# A minibinder for an HPt domain-containing protein from Blastocladiales

The target, an HPt domain-containing protein from Blastocladiales: MPGTPLPADVVEMAIFEQLLEMDDDARIHHTPRRRPAAGPLLPLLRARASRPVISTAAAVPWSADPGFSQSLVDNFFEQADGTLKEMQLSLASQNLEALSRQGHFLKGSAAALGIVKLKKAFEKIQYLGQGKDESGAGSSAPDQALARIAQLMNDVNAALAEAHRAFAAYYQ

The starting binder, a 63-residue miniprotein: MTKKEKDKRLFRRLKERYEEIRASAPEQARSGDSPGVPRSILRLDILASFLKMNYKILDKYDQ

Folding the sequences together gives this model.
Amino acid sequence: MPGTPLPADVVEMAIFEQLLEMDDDARIHHTPRRRPAAGPLLPLLRARASRPVISTAAAVPWSADPGFSQSLVDNFFEQADGTLKEMQLSLASQNLEALSRQGHFLKGSAAALGIVKLKKAFEKIQYLGQGKDESGAGSSAPDQALARIAQLMNDVNAALAEAHRAFAAYYQ
Amino acid sequence: MTKKEKDKRLFRRLKERYEEIRASAPEQARSGDSPGVPRSILRLDILASFLKMNYKILDKYDQ
Repeated sequence: MPGTPLPADVVEMAIFEQLLEMDDDARIHHTPRRRPAAGPLLPLLRARASRPVISTAAAVPWSADPGFSQSLVDNFFEQADGTLKEMQLSLASQNLEALSRQGHFLKGSAAALGIVKLKKAFEKIQYLGQGKDESGAGSSAPDQALARIAQLMNDVNAALAEAHRAFAAYYQ
Repeated sequence: MTKKEKDKRLFRRLKERYEEIRASAPEQARSGDSPGVPRSILRLDILASFLKMNYKILDKYDQ
């Protein structure tokens, strides 16, 4: 059972539910190599006179990998943390092209997780880095784009922290 | 396991899930009374987004 429900203003559940429906505990646990009743535990227990680690070994094999949805969530936050550090450097060097690529890099997966605030912010950064205004229909001067991207980075940092806390409580 | 190996493993899981859903989609597409987009199409779009991101991650390892 999930822990704390995801707040609706943080994650659009109509989208994220599709990912949850791809979680299949039976699929993860159907690997034959993980079923041998006497396999790894009994060979380790051949040192029957020495039992200092027996309980540790018994606990580890039953700790399955994170579910599929949690793996994608973890993957997203790992990439987002790294990319945001790169974006801060790109902003400092006034590199609009890099900012556009970096925003585009995360936009798709943020949308796929249902984190609408992040998807919208990355889309705006992408457009501004291309010389467009944040709607994508007009244009922007480079100084105006850089100033607006700096503001949007504050929104991104806040939305990312908010989503990270929500998912951590959910998968707890 | 190294970060590279973890990323390759996740990409494999993504591809496997994508192909499983794609293989089951013909039954839904054959429903003549279904006017909307099947859930399988929405799920394939979600997986495609992660496949694209993770493909770019793996491509960087080859540079």

The site is mostly helical. The target's Leu19, Met22, Phe68, Leu72, Phe76 and Ala112 form a hydrophobic floor, bordered by Gln18 and Glu21 on one side and Asn75, Glu78, Gln79 and Phe105 on the other. The binder's helix 1 crosses Phe68 and Leu72, while its helix 2 runs from Gln18 to Phe105.

Every structure and binding outcome here is predicted from models of the complex, and none is measured. We compare each variant with the incumbent, the best design so far.

## Helix 2, from end to end

We begin with threonine in place of Arg43 and serine in place of Met53. Arg43 hydrogen-bonds to the target's Gln18, forms a salt bridge with Glu21 and leans on Met22, while Met53 touches Gln79, Phe105 and Ser109. Predicted affinity falls sharply. The model finds no reliable placement for this binder, perhaps because the short side chains give up anchors at both ends of the site.

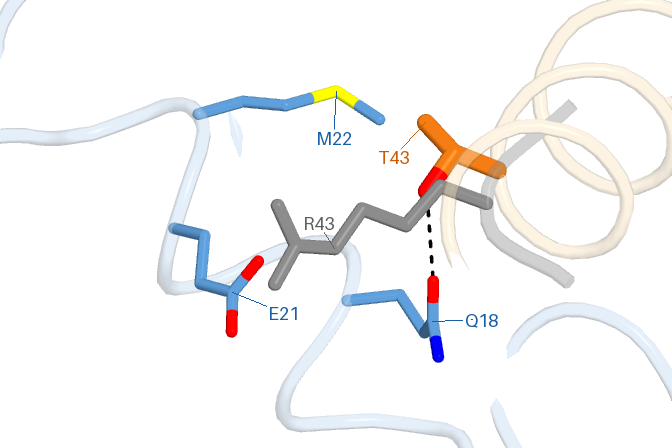
Threonine in place of Arg43, with the old side chain gray, the new one orange and the target's Gln18, Glu21 and Met22 blue. Dashes in these pictures mark polar contacts in a single prediction; only those that persist from model to model count as bonds in the text.

Next come leucine in place of Arg17 and tryptophan in place of Ile46. Arg17 touches the target's Phe68 and hydrogen-bonds to the Met22 backbone; Ile46 sits among Gln18, Leu19 and Ala112. The result is a fall in predicted affinity. Leu17 keeps only Phe68, Trp46 trades Leu19 for Ile15, and the binder shifts. Either the lost bond or the bulky ring could be responsible.

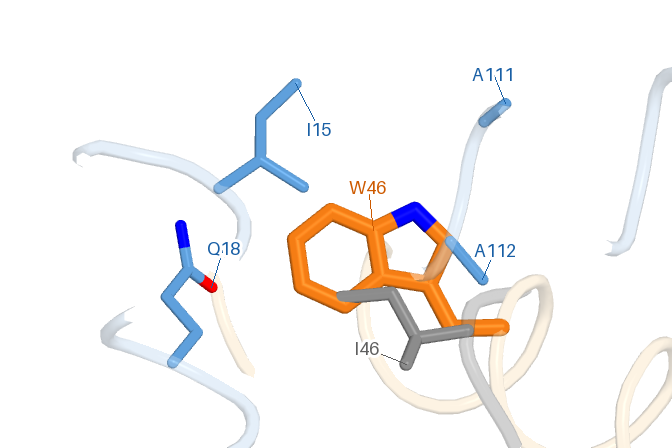
Tryptophan in place of Ile46 near the target's Ile15, Gln18 and Ala112, with the old binder laid onto the new pose.

Now take lysine in place of Arg13 and tyrosine in place of Phe50. Arg13 meets the target's Phe68 and Ser71, and Phe50 nestles among Leu72, Phe76, Ser109, Ala112 and Leu113. Predicted affinity holds about level. Lys13 loses the hydrogen bond to Ser71, while Tyr50 gives up Phe76 and bonds to the Leu72 backbone. Gains and losses may cancel.

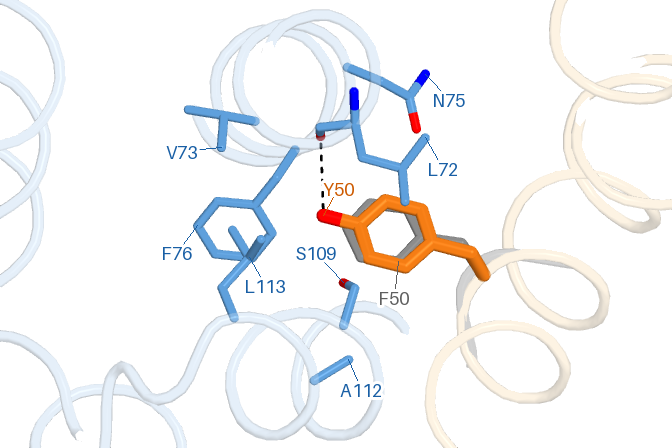
Tyrosine in place of Phe50 among the target's Leu72, Phe76 and Ala112, with the old binder laid onto the new pose.

Consider isoleucine in place of Leu51 and glutamate in place of Tyr55, neither of which regularly touches the target. Predicted affinity rises, and this becomes the incumbent. The new residues make no lasting contact either, so any effect is presumably indirect. The binder resettles: its Lys3 and Asp7 hydrogen-bond to the target's Asn75, and Asp7 escapes the like charge of Glu78.

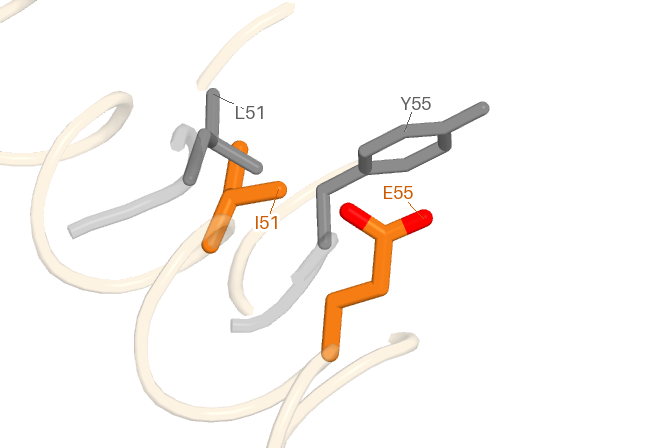
Isoleucine in place of Leu51 and glutamate in place of Tyr55, with no target residue close enough to draw.

We then have valine in place of both Ile46, now against the target's Gln18 and Ala112, and Ile57, against Asn75. Here predicted affinity falls. Val46 exchanges Gln18 for Met22, Val57 moves to Gln79, and the binder's Lys3, Asp7 and Arg43 lose their hydrogen bonds. The smaller side chains may let helix 2 settle less favorably.

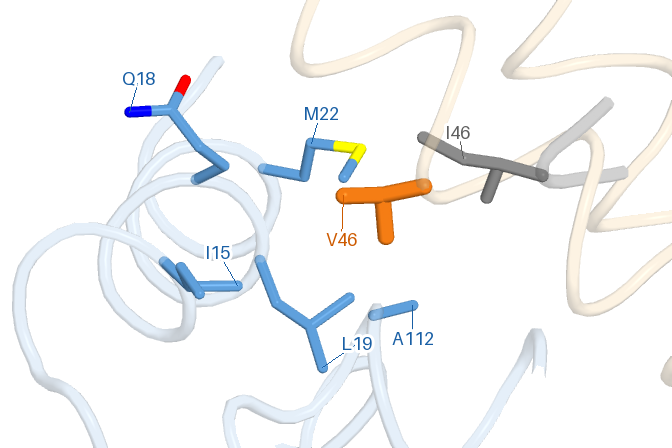
Valine in place of Ile46, near the target's Gln18, Met22 and Ala112.

## Around Phe68 and Phe105

The following variant puts methionine in place of Arg13, which rests on the target's Phe68, and isoleucine in place of Leu47, which rests on Met22. Predicted affinity falls. Both contacts survive, Met13 also reaches Trp62, and the binder's Arg43 gains a salt bridge to Asp25. The contacts leave this loss unexplained.

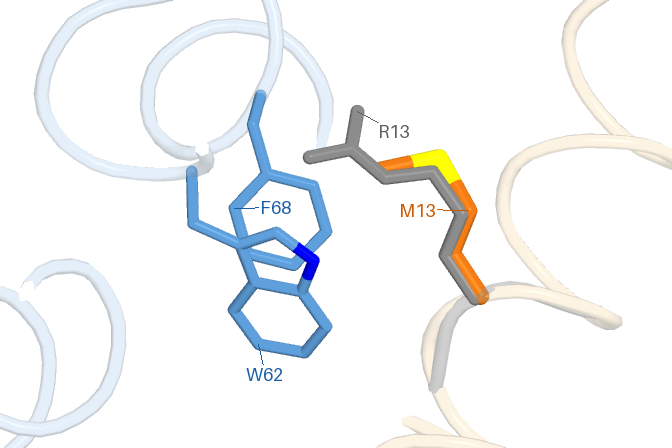
Methionine in place of Arg13 beside the target's Trp62 and Phe68, with the old binder laid onto the new pose.

On helix 1 we have phenylalanine in place of Lys3, methionine in place of Leu10 and alanine in place of Arg13. Lys3 binds the target's Asn75 and Glu78, Leu10 touches Phe68, Ser71 and Leu72, and Arg13 touches Phe68. A steep fall in predicted affinity follows. Phe3 and Ala13 hold no lasting contact, and Met10 slides from Phe68 to Asn75. Losing a salt bridge while uncovering Phe68 probably loosens this helix.

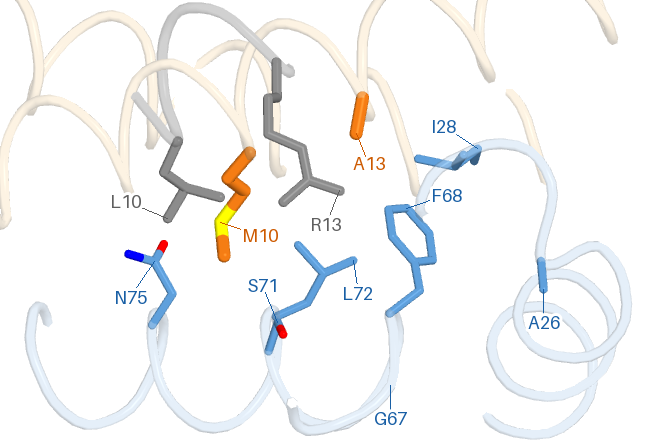
Methionine in place of Leu10 and alanine in place of Arg13, near the target's Phe68, Ser71, Leu72 and Asn75.

Now we see phenylalanine in place of Leu47, at the target's Met22, and serine in place of Lys56, at Phe105. This pairing makes predicted affinity fall. Both partners are retained, and Ser56 hydrogen-bonds to Gln79. But the binder shifts, its Leu42 leaving Gln18 and its Arg43 leaving Met22, possibly to accommodate the larger ring.

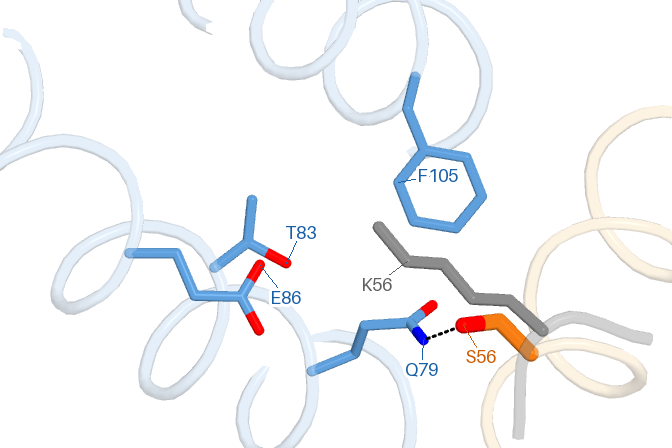
Serine in place of Lys56, near the target's Gln79 and Phe105.

Another variant has glutamate in place of Lys4, leucine in place of Phe50 and glutamine in place of Lys56. Lys4 has no regular partner, Phe50 touches the target's Leu19, Leu72, Ala112 and Leu113, and Lys56 touches Phe105. Predicted affinity is essentially unchanged. Glu4 stays uninvolved, Leu50 loses only Leu19, and Gln56 adds a hydrogen bond to Gln79. The pocket seems to accept an aliphatic side chain.

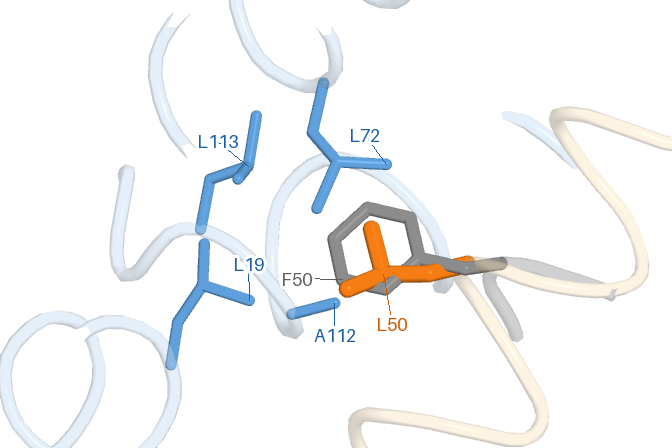
Leucine in place of Phe50, among the target's Leu19, Leu72, Ala112 and Leu113.

## Gln18, Met22 and the acidic rim

Take glutamate in place of Asp7, which hydrogen-bonds to the target's Asn75, and leucine in place of Ile46, at Gln18 and Ala112. Predicted affinity falls a long way. Leu46 adds Leu19, but the pose shifts, Glu7 lies near the negative Glu78, and neither it nor the binder's Lys3 bonds to Asn75. Repulsion from the longer acid may contribute, though the replacements are not separated.

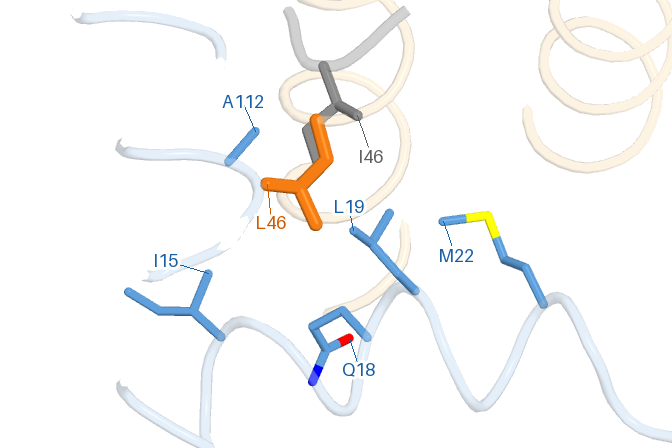
Leucine in place of Ile46, near the target's Gln18, Leu19 and Ala112.

We turn to asparagine in place of Ile46 and tyrosine in place of Leu47, which between them cover the target's Gln18, Ala112 and Met22. Predicted affinity falls. Both newcomers hydrogen-bond to Gln18, tyrosine through that residue's backbone, yet the binder shifts and its Arg43 loses its own bond there. Polar groups must shed water to enter this greasy patch, and the new bonds may not repay that cost.

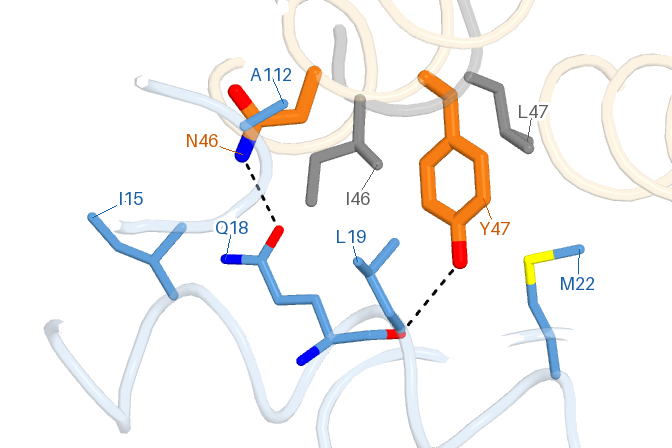
Asparagine in place of Ile46 and tyrosine in place of Leu47, near the target's Gln18, Met22 and Ala112.

Next is tryptophan in place of Ile21, which grazes the target's Met22, with isoleucine in place of Leu42, which touches Gln18. The variant shows a fall in predicted affinity. Trp21 still only brushes Met22, Ile42 loses Gln18, and the binder's Arg43 comes off Met22. The added bulk apparently buys nothing to offset those losses.

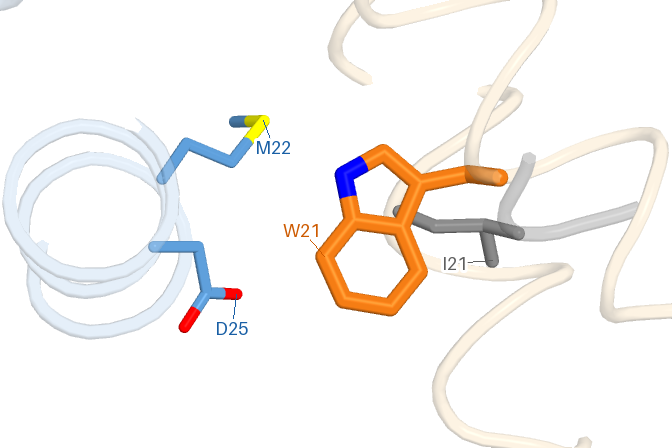
Tryptophan in place of Ile21, near the target's Met22 and Asp25.

Two earlier replacements now meet: leucine in place of Ile46, at the target's Gln18 and Ala112, and phenylalanine in place of Leu47, at Met22. Predicted affinity falls. Leu46 adds Ile15 and Phe47 keeps Met22, but the binder's Leu42 again leaves Gln18, and its Arg43 leaves Met22. Every aromatic tried at position 47 brings these losses, which suggests crowding.

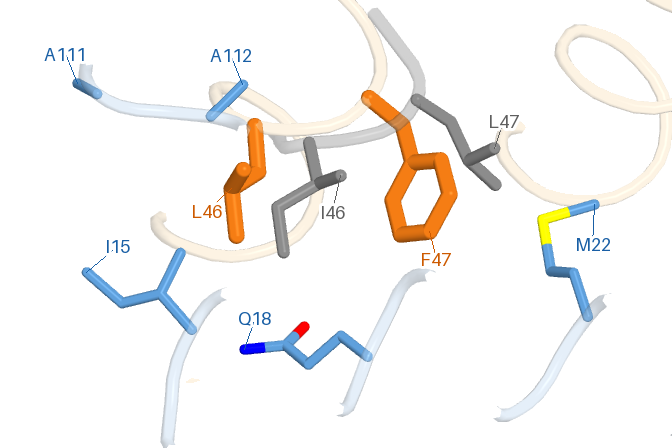
Leucine in place of Ile46 and phenylalanine in place of Leu47, near the target's Ile15, Gln18, Met22 and Ala112.

## The floor beside Leu72 and Asn75

Here we have glutamine in place of Asp7, a partner of the target's Asn75, and leucine in place of Phe50, among Leu19, Leu72, Ala112 and Leu113. For this pair, predicted affinity falls. Gln7 keeps the Asn75 bond, but the binder's Lys3 loses its own, and Leu50 reaches only Leu19 and Ala112. Since leucine was tolerated earlier, its effect probably depends on the accompanying replacements.

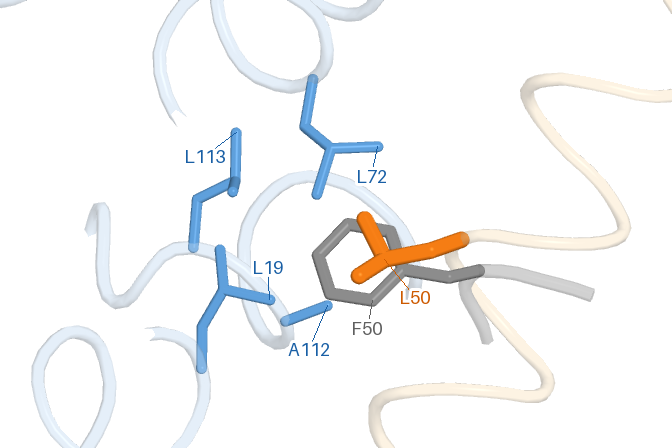
Leucine in place of Phe50, shown with the target's Leu19, Leu72, Ala112 and Leu113.

Leucine in place of Phe50, in that same pocket, now comes with isoleucine in place of Pro26 and glutamine in place of Asn54. Pro26 has no regular target partner, and Asn54 hydrogen-bonds to the target's Asn75. Predicted affinity rises, and the new incumbent keeps all three. Leu50 again touches Leu19 and Ala112, Gln54 preserves the bond, and Ile26 stays clear. The binder's Ser49 gains Gly108 and its Met53 gains Leu72. Glutamine's reach or the removal of a helix-disrupting proline may help, but neither is isolated.

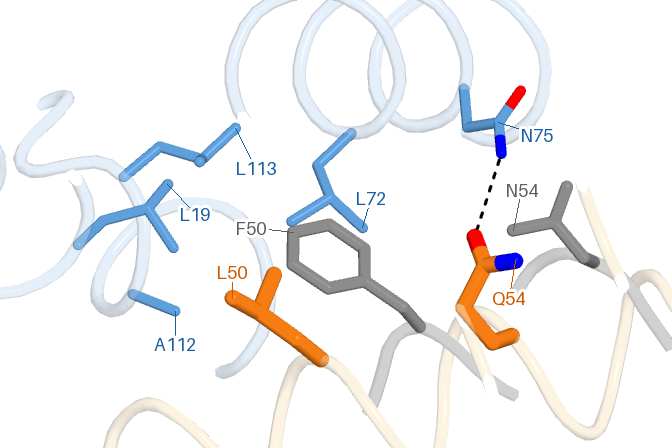
Leucine in place of Phe50 and glutamine in place of Asn54, near the target's Leu19, Leu72, Asn75 and Ala112.

Then come isoleucine in place of Leu14, against the target's Phe68 and Leu72, and phenylalanine in place of Met53, against Leu72, Asn75 and Phe76. We see predicted affinity rise, and both are carried forward. Ile14 keeps the same partners, while Phe53 lies among Phe76, Gln79, Phe105, Leu106 and Ser109. A ring filling this partly aromatic hollow is the likelier cause, though untested alone. As the binder shifts, its Arg9 gains a salt bridge to Asp65, while its Lys3 and Asp7 release Asn75, so those bonds appear dispensable.

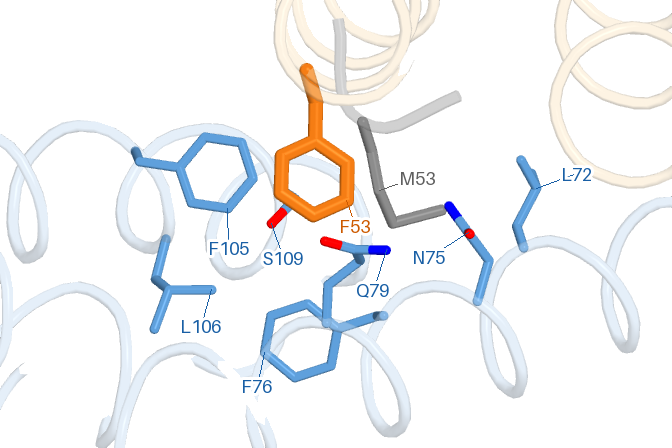
Phenylalanine in place of Met53, among the target's Phe76, Gln79, Phe105, Leu106 and Ser109.

Consider arginine in place of Lys6, which grazes the target's Glu78, and valine in place of Ile21, which rests on Met22. Predicted affinity stays much the same, and so the incumbent stands. Arg6 forms a salt bridge with Glu78, while Val21 only skims Met22. These peripheral changes may be minor, or may offset each other.

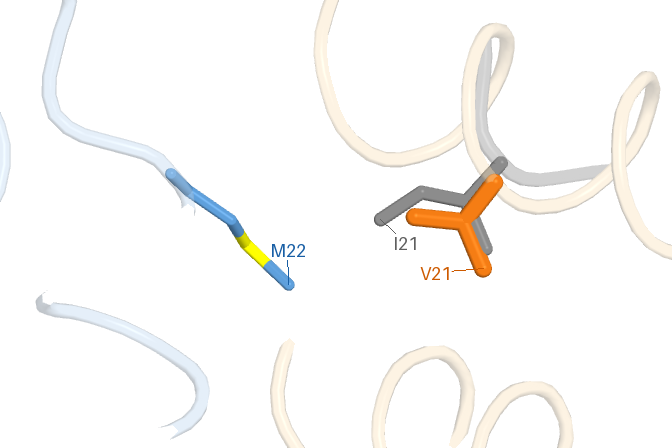
Valine in place of Ile21, beside the target's Met22.

## The whole interface

The best design is the incumbent that introduced Ile14 and Phe53: MTKKEKDKRLFRRIKERYEEIRASAIEQARSGDSPGVPRSILRLDILASLIKFQEKILDKYDQ

It also carries Ile26, Leu50, Ile51, Gln54 and Glu55. Its predicted affinity is far above that of the start, and its interface is modeled with confidence.

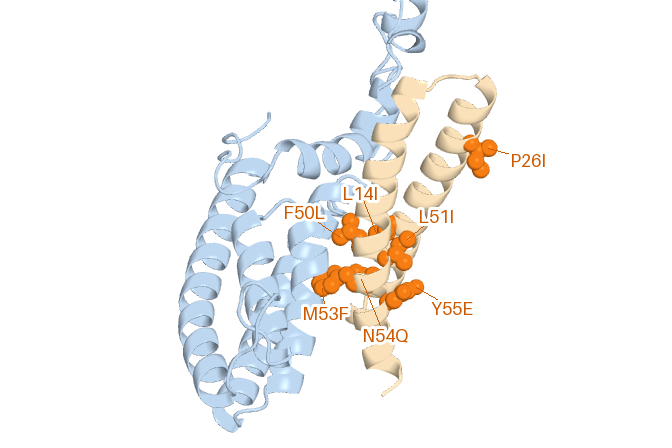
The final complex, with the target pale blue, the binder pale orange and side chains that differ from the start as orange spheres.

What does this target want? Because replacements always come in groups, the lessons are inferences. The predictions favor a hydrophobic stripe on the binder: Leu10 and Ile14 over the target's Leu72, Ile46 and Leu50 over Leu19 and Ala112, Leu47 on Met22, and an aromatic ring at position 53 between Phe76 and Phe105. Position 50 accommodates leucine, phenylalanine or tyrosine, depending on context.

Around that stripe, they favor long polar side chains. The binder's Arg43 holds the target's Gln18 and Glu21, and its Gln54 bonds to Asn75. Its Lys3 and Arg9 pair with Glu78 and Asp65, while its Arg13 and Arg17 cover Phe68 and reach Asp24.

They argue against shrinking positions 43 and 53 together, stripping helix 1 of its basic contacts, or lengthening the acid at position 7. Ile46 and Leu47 look best left alone, since predicted affinity falls in every variant that replaces either, even when new hydrogen bonds form.